# Editing an antibody Fv against BolA

The surface covered by this antibody Fv centres on the first helix of the target, the loop after it and the adjoining strand. It combines polar and acidic side chains with a hydrophobic patch beside the loop. The target is the cell division protein BolA from Gammaproteobacteria.

Target sequence: MSPAEILQILQSEAPEVNWTVDGDGYKYQVHAVGDVFSGLNAVKRQQFVYQLLNPYIADGRIHAVTIVAQTPAEHSGA

Starting Fv: VH: QVQLVQSGAEVKKPGASVKVSCKASGYTFTDYNLNWMRQAPGQGLEWMGWINPKSGVTKYADKFQGRVTFTLDTSISTAYMELSRLRSDDTAVYYCARALYGPAASDYWGQGTLVTVSS VL: DVVMTQSPLSLPVTLGQPASISCRSSQSVVSKLGNNLLHWYLQKPGQSPQLLIYKASNRASGVPDRFSGSGSGTDFTLKISRVEAEDVGVYYCMQNVGGLGTFGQGTKLEIK

Predicted starting complex, target first:
């Protein structure tokens, strides 16, 4: 899958999160910014993002994903 | 001081194209998606799609797929909407709006651009 | 497509009295993250729309506390506790589940 295809999926599934996707078509880095992450630890933030991508990971279209999930305050340079 | 300033009104003939501009100021342009809507005279609001200004990725409503294109010039914090093969029922006010962080609801709207399609 | 149905379509109200607008969706507007992606806008005469409520119940910046939103899933309500002259306009509900937006038909609020 291309990074643009993954971004379109993420933006469609969770429009309440600001998504950035980089990658080589096999391994990806996903940056997520949203209020939904307030009060969540790193594990719970990972789980939120993984649940949106699990179908594609399970069928092998996505091999590896690195997730960076931030609140807007954390993103703006806190 | 978030502002979205759109280009002026246009009159077009059927079969032509129109390109509406939307210049953003007062915030970091690449941090927020932009929504595009339109409103025919005396009618309700209609969502046309969104664009991610960081990546250029777009989503279009099925009704406009194949006729609409969203583009950007990030060097001047400006978004564009181009609608092709115009017909009389495309007569409307066209709006750009910033998508609020989190819910992606449109929190700041441009002033609107009237596009009139008539022979 | 998710169809948004508002009622009433025309709402005459006496100044100072409460008003209530209903919005129903043809299917759930709850995101995979558990948020109700249902938003309310007001378009005053001759103006661009403005955001009133996002995610069913959160007031946008600068919106008076006489406006409140409630509901979940498919049934949503906008309430104005005491209508003022500046509240005249057309109210729209809008959902964006799945990244695809749809508006209700609008409710025109007028002072009688």
């Amino acid at each position: 899958m291309s990074p643009a295809e993954i971004l379109q999926i993420l933006q469609s599934e969770a429009p309440e999160v600001n998504w950035t996707v980089d990658g080589d078509g096999y391994k990806y880095q996903v940056h997520a910014v949203g209020d939904v992450f307030s009060g969540l630890n790193a594990v719970k933030r990972q789980q939120f993002v993984y649940q949106l991508l699990n179908p594609y990971i399970a069928d092998g279209r996505i091999h590896a994903v690195t997730i960076v999930a931030q609140t807007p305050a954390e993103h703006s340079g806190a | 001081q978030v502002q979205l300033v759109q280009s002026g009104a246009e009159v077009k003939k059927p079969g032509a194209s129109v390109k509406v501009s939307c210049k953003a100021s007062g915030y970091t342009f690449t941090d927020y998606n932009l929504n595009w809507m339109r409103q025919a005279p005396g009618q309700g609001l209609e969502w046309m799609g969104w664009i991610n200004p960081k990546s250029g990725v777009t989503k279009y409503a099925d009704k406009f797929q194949g006729r609409v294109t969203f583009t950007l010039d990030t060097s001047i914090s400006t978004a564009y909407m181009e609608l092709s093969r115009l017909r009389s029922d495309d007569t409307a006010v066209y709006y750009c709006a910033r998508a609020l962080y989190g819910p992606a609801a449109s929190d700041y709207w441009g002033q609107g651009t009237l596009v009139t399609v008539s022979s | 497509d998710v169809v948004m149905t508002q009622s009433p379509l025309s709402l005459p109200v006496t100044l100072g009295q409460p008003a209530s607008i209903s919005c129903r969706s043809s299917q759930s507007v709850v995101s995979k993250l558990g948020n109700n992606l249902l938003h309310w806008y007001l378009q005053k005469p001759g103006q661009s729309p403005q955001l009133l409520i996002y995610k069913a119940s959160n007031r946008a910046s600068g919106v008076p506390d006489r406006f409140s939103g409630s509901g979940s899933g498919t049934d949503f309500t906008l309430k104005i506790s005491r209508v003022e002259a500046e509240d005249v306009g057309v109210y729209y509900c809008m959902q964006n589940v799945g990244g695809l937006g749809t508006f209700g038909q609008g409710t025109k609020l007028e002072i009688k």

All structures and effects on binding described here are computed, not measured. Binder residues carry VH or VL and are numbered sequentially along each chain; unprefixed residues belong to BolA. Each design is compared with the template, the best design so far, beginning with the starting Fv.

## Design 1: VH Tyr101Phe + VH Gly102Lys + VL Leu33Met + VL Gly99Asn

According to the prediction, these edits decrease binding. In the template, VH Tyr101 lies against Asn18 and Val33, VL Leu33 meets the hydrophobic patch, and VH Gly102 and VL Gly99 form backbone hydrogen bonds with Glu16 and Ser12, respectively. The variant cannot be placed reliably, so the cause remains unclear.

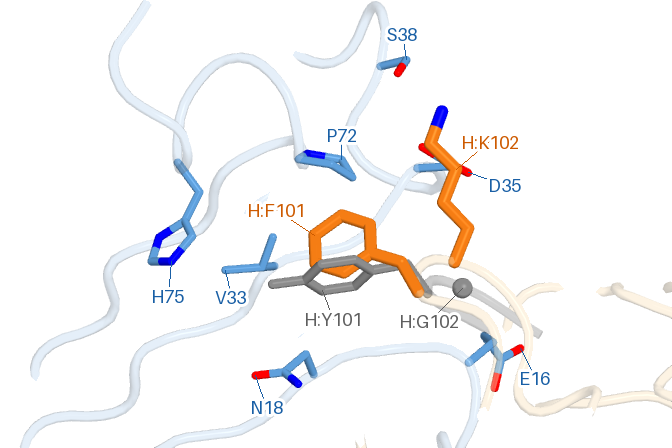
VH Tyr101Phe + VH Gly102Lys are overlaid on the template's pose, with old side chains gray, new ones orange and target residues, including Glu16, Asn18 and Val33, blue. Only one of the repeated predictions is pictured each time, with dashes for its possible hydrogen bonds; the text goes by what most predictions agree on, which may be fewer bonds.

## Design 2: VH Tyr101Trp + VH Gly102Ala

Calculations indicate that this pair disfavors complex formation. It enlarges the ring beside Asn18 and restricts the backbone bonded to Glu16. Either change might disturb CDR-H3, but no dependable structure emerges to test this.

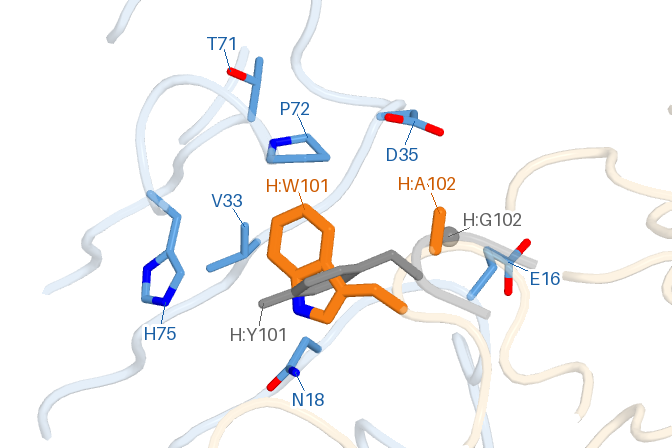
VH Tyr101Trp + VH Gly102Ala appear with Glu16, Asn18 and Val33.

## Design 3: VH Val57Phe + VL Asn35Ser

This variant gains substantial predicted affinity and becomes the template. VH Val57 rests on Ala4 and Leu7, whereas the larger phenylalanine lies against Gln8. VL Ser35 keeps the hydrogen bond to Glu16 and adds packing, perhaps because a shorter donor allows closer approach. Neither edit can be credited alone.

The gain comes despite lost hydrogen bonds from VH Thr58 to Gln8 and VH Gly102 to Glu16, and lost packing between VH Ala104 and Pro15.

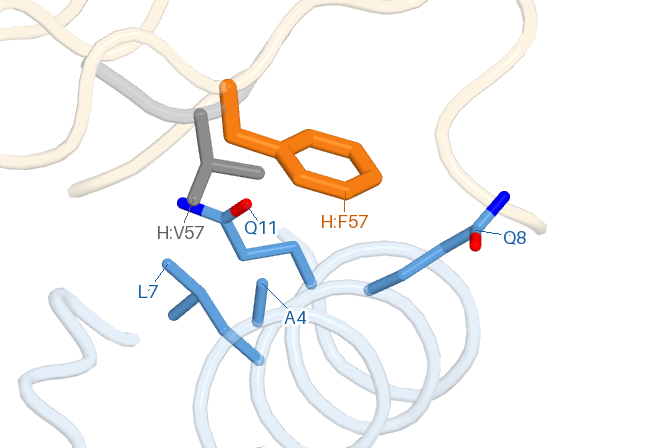
VH Val57Phe is shown with Ala4, Leu7, Gln8 and Gln11.

## Design 4: VH Asn33Ala + VL Val97Ile

As modelled, these edits increase binding, and both are carried forward. VH Asn33 only grazes Gln11, its replacement has no stable contact, and VL position 97 has none before or after. VH Phe57, however, now also reaches Gln11, suggesting an indirect benefit through how the loops settle.

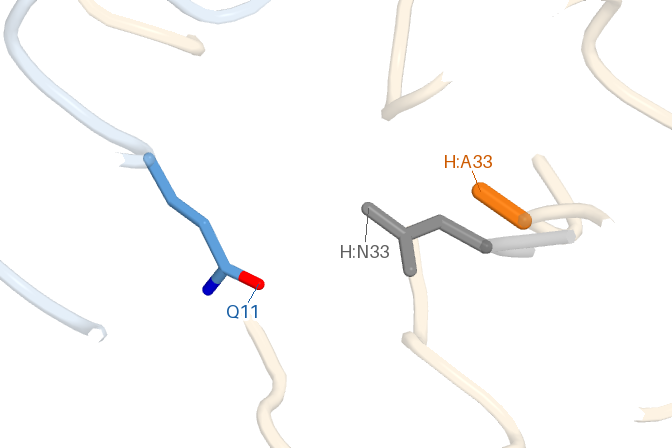
VH Asn33Ala is shown with Gln11.

## Design 5: VH Ser55Tyr + VH Gly102Asn

Calculations indicate that this pair disfavors complex formation, so the template stays. VH position 55 trades a marginal contact with Leu7 for equally marginal ones with Thr20 and Val21. VH Asn102, like the glycine, only brushes Pro15 and Val17. The added bulk apparently finds no firm partner, while VH Phe57 loses its packing against Gln11.

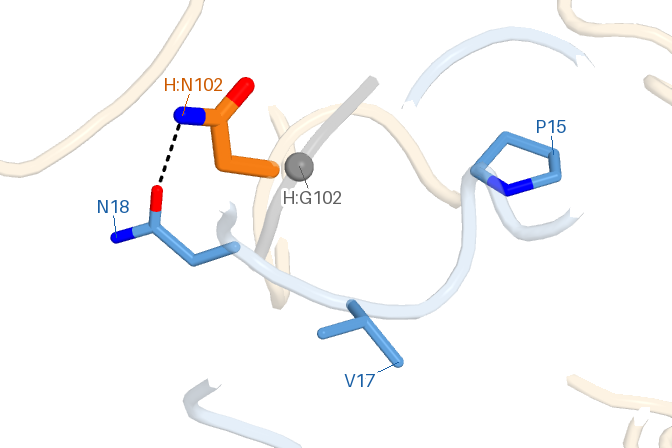
VH Gly102Asn appears with Pro15, Val17 and Asn18.

## Design 6: VL Leu37Phe + VL Tyr54His

This variant loses considerable predicted affinity. VL Leu37 normally fits against Pro15 and Glu16, while the framework residue VL Tyr54 scarcely reaches Asp35. A rigid ring may crowd the target loop, but the variant's placement is uncertain and the histidine could also contribute.

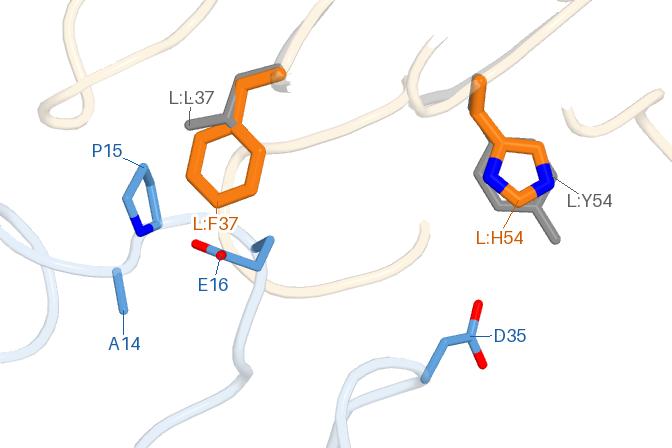
VL Leu37Phe + VL Tyr54His are overlaid on the template's pose with Pro15, Glu16 and Asp35.

## Design 7: VL Ser35Leu + VL Asn96Ile

According to the prediction, these edits sharply decrease binding. Leucine cannot reproduce the side-chain hydrogen bond from VL Ser35 to Glu16, and its nonpolar bulk may suit that carboxylate poorly. VL Asn96 only skims Pro15. Without a trustworthy complex, the explanation remains tentative.

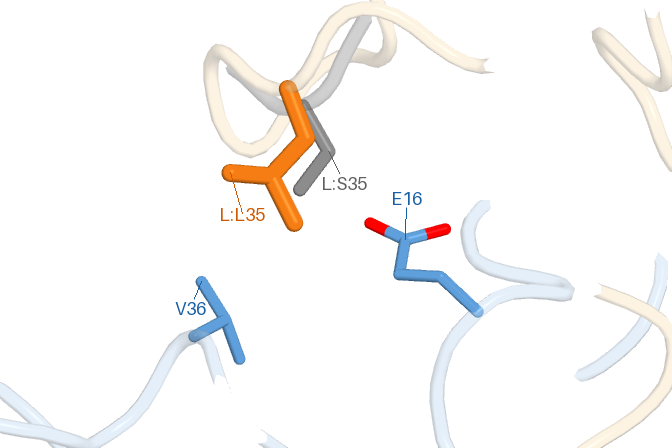
VL Ser35Leu is shown with Glu16 and Val36.

## Design 8: VH Ser55Tyr + VH Ala99Phe + VH Gly102Asn + VH Pro103Glu

Calculations indicate that this combination favors complex formation, and it becomes the template. Two marginal positions now engage BolA. VH Tyr55 covers Pro3, Ala4 and Leu7 and hydrogen-bonds to the Val21 backbone, a setting suited to a ring with a polar tip. VH Asn102 bonds to the side chain and backbone of Asp35 and rests against Pro72. The unedited VH Lys54 adds packing with Leu7 and bonds to Asn18 and the Trp19 backbone.

VH Ser55Tyr + VH Gly102Asn alone fare worse in design 5, so one or both additional edits make the difference. Yet VH Phe99 only grazes Pro15, and VH Glu103 gives up the proline's contact with it. They may act by reshaping CDR-H3.

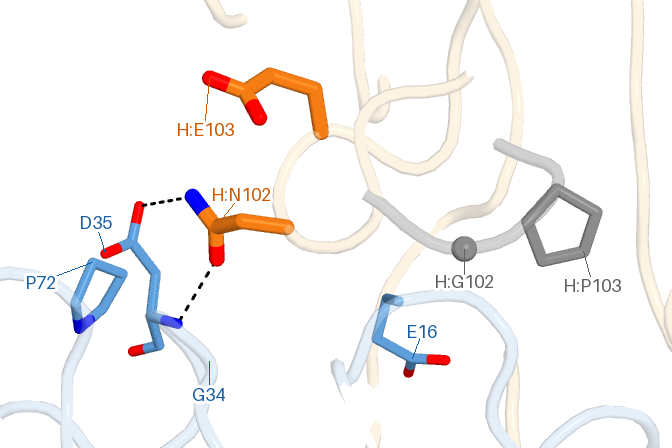
VH Gly102Asn + VH Pro103Glu appear with Asp35 and Pro72, with the old binder overlaid on the new pose.

## Design 9: VH Phe99Arg + VH Asn102Asp

This variant loses much of its predicted affinity. Aspartate replaces the amide bonded to Asp35 with a like charge, which plausibly repels it. Arginine also introduces charge where a ring brushes Pro15. No reliable arrangement is available to separate these effects.

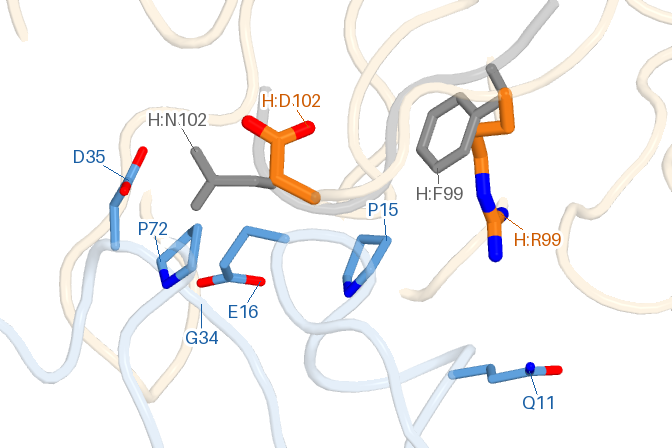
VH Phe99Arg + VH Asn102Asp are shown with Pro15, Asp35 and Pro72.

## Design 10: VH Lys54Asp + VH Gly56Pro + VH Tyr101Phe + VH Asn102Gly

As modelled, these edits greatly decrease binding. VH Asp54 loses the lysine's contacts with Leu7, Asn18 and Trp19, and VH position 56 stays unengaged. VH Gly102 exchanges the Asp35 and Pro72 contacts for a backbone bond to Pro15. VH Phe101 adds packing with Gln11 and Pro15, but this apparently cannot offset the lost polar interactions.

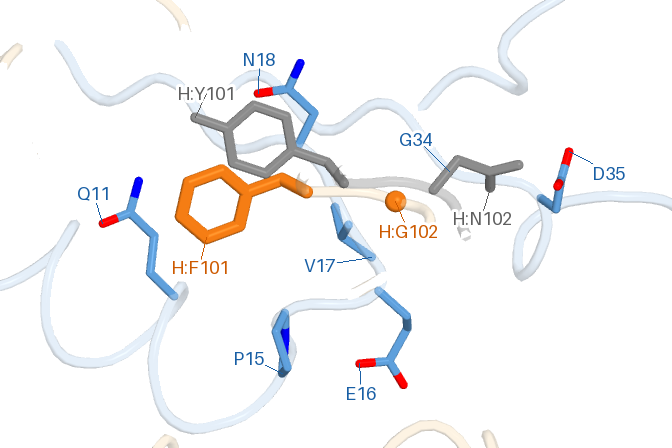
VH Tyr101Phe + VH Asn102Gly appear with Gln11, Pro15, Asn18 and Asp35.

## Design 11: VH Phe99Tyr + VL Ser31Arg

Calculations indicate that this pair strongly disfavors complex formation. VL Ser31 hydrogen-bonds to Glu16, and arginine, although complementary in charge, may be too long for that position. The added hydroxyl at VH position 99, near Pro15, could also matter; the variant's binding geometry is unresolved.

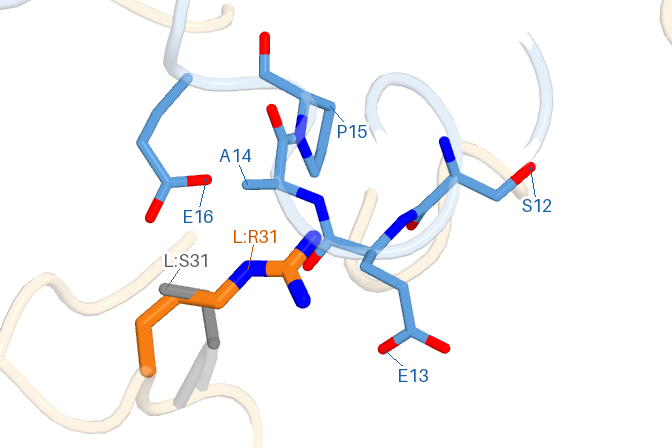
VL Ser31Arg is overlaid on the template's pose with Glu13, Pro15 and Glu16.

## Design 12: VH Phe57Tyr + VL Leu33Asp

This variant suffers a large loss of predicted affinity. VL Leu33 nestles among Ala14, Val36, Phe48 and Leu52, where burying a carboxylate should be costly. That seems a likelier cause than adding a hydroxyl to the ring against Gln8 and Gln11, although no credible complex confirms it.

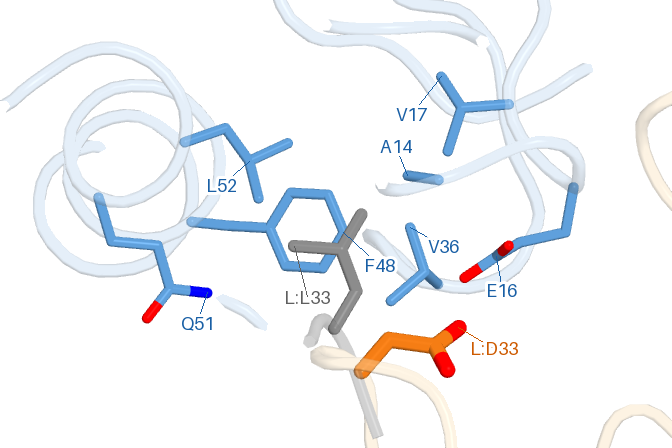
VL Leu33Asp is shown with Ala14, Val36, Phe48 and Leu52.

## Design 13: VL Leu33Phe + VL Gly99Leu

According to the prediction, these edits leave binding about unchanged, and neither is kept. VL Phe33 retains the hydrophobic contacts and adds Val17, Trp19 and Phe37. VL Leu99 swaps the backbone bond to Ser12 for packing with Gln11, Ser12 and Pro15. Meanwhile, VH Lys54 loses its hydrogen bonds and VH Tyr55 its packing against Pro3, so gains and losses may cancel.

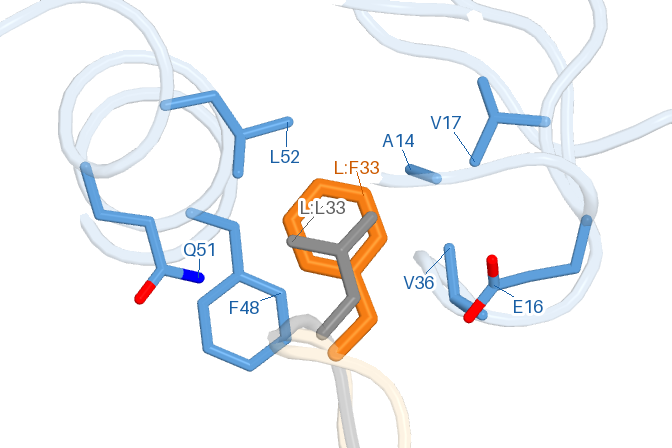
VL Leu33Phe appears with Val17, Val36, Phe48 and Leu52.

## Design 14: VH Tyr101Ser + VL Gly98His

Calculations indicate that this pair is roughly neutral toward complex formation, so the template stays. VH Ser101 still contacts Asn18, suggesting that the ring is dispensable here. VL position 98 goes from grazing Ser12 to hydrogen-bonding with Glu13, but VL Lys32 loses its salt bridge to that same glutamate.

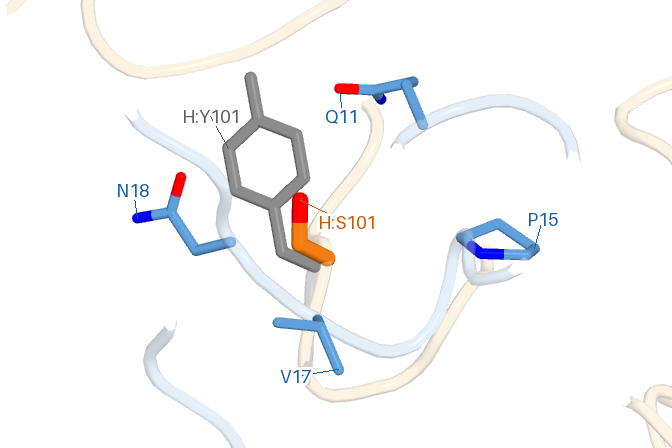
VH Tyr101Ser is shown with Gln11, Pro15, Val17 and Asn18.

## Design 15: VH Ala104Val + VL Gly99Glu

This variant loses a great deal of predicted affinity. VH Ala104 sits against Glu16, where branching could crowd the fit. Glutamate replaces the glycine bonded to Ser12, bringing negative charge toward an acidic stretch. Both explanations are conjectures, since the variant has no well-defined placement.

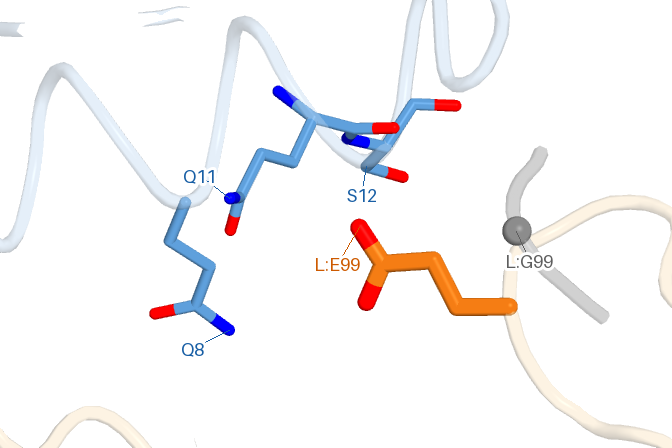
VL Gly99Glu appears with Gln8, Gln11 and Ser12.

## Design 16: VH Tyr101Ser + VL Ser35Pro

As modelled, these edits leave binding essentially unaffected and are not adopted. VH Ser101 again keeps the Asn18 contact. VL Pro35 trades the Glu16 hydrogen bond for packing against Val36, while VL Lys32 loses its Glu13 packing and its backbone bond to Gln51. The serine's hydrogen bond therefore seems replaceable in this setting.

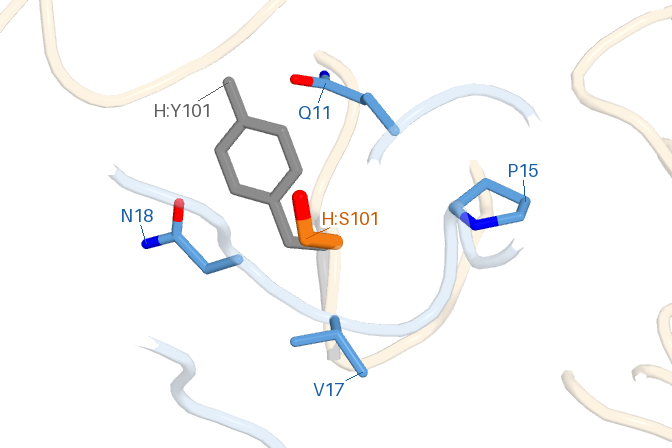
VH Tyr101Ser is drawn with Gln11, Pro15, Val17 and Asn18.

## The resulting Fv

Design 8 is the best overall, with predicted binding far better than the starting Fv's. It carries VH Asn33Ala + VH Ser55Tyr + VH Val57Phe + VH Ala99Phe + VH Gly102Asn + VH Pro103Glu + VL Asn35Ser + VL Val97Ile.

Final Fv: VH: QVQLVQSGAEVKKPGASVKVSCKASGYTFTDYALNWMRQAPGQGLEWMGWINPKYGFTKYADKFQGRVTFTLDTSISTAYMELSRLRSDDTAVYYCARFLYNEAASDYWGQGTLVTVSS VL: DVVMTQSPLSLPVTLGQPASISCRSSQSVVSKLGSNLLHWYLQKPGQSPQLLIYKASNRASGVPDRFSGSGSGTDFTLKISRVEAEDVGVYYCMQNIGGLGTFGQGTKLEIK

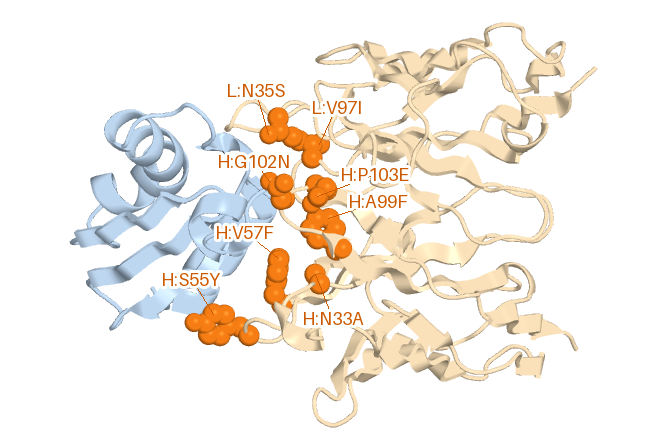
The whole final complex shows BolA in pale blue and the Fv in pale orange, with side chains that differ from the start as orange spheres.

## What BolA wants from a binder

Along the first helix, the predictions favor aromatic side chains: VH Tyr55 over Pro3, Ala4 and Leu7, and VH Phe57 against Gln8 and Gln11. The patch around Val36 and Phe48 suits a hydrophobic residue at VL position 33, either leucine or apparently phenylalanine, while VL Leu37 covers Pro15.

Polar sites favor hydrogen-bond donors: VH Lys54 at Asn18 and the Trp19 backbone, VH Lys59 at Ser12, VL Lys32 at Glu13, compact VL Ser31 and VL Ser35 at Glu16, and VH Asn102 at Asp35. Loop context matters, since VH Tyr55 and VH Asn102 bring a predicted gain only in the design that also has VH Phe99 and VH Glu103.

The predictions argue against acidic residues at VH positions 54 and 102 and VL positions 33 and 99, and against bulkier side chains around Glu16. Because every design combines edits, these preferences are inferences rather than isolated effects.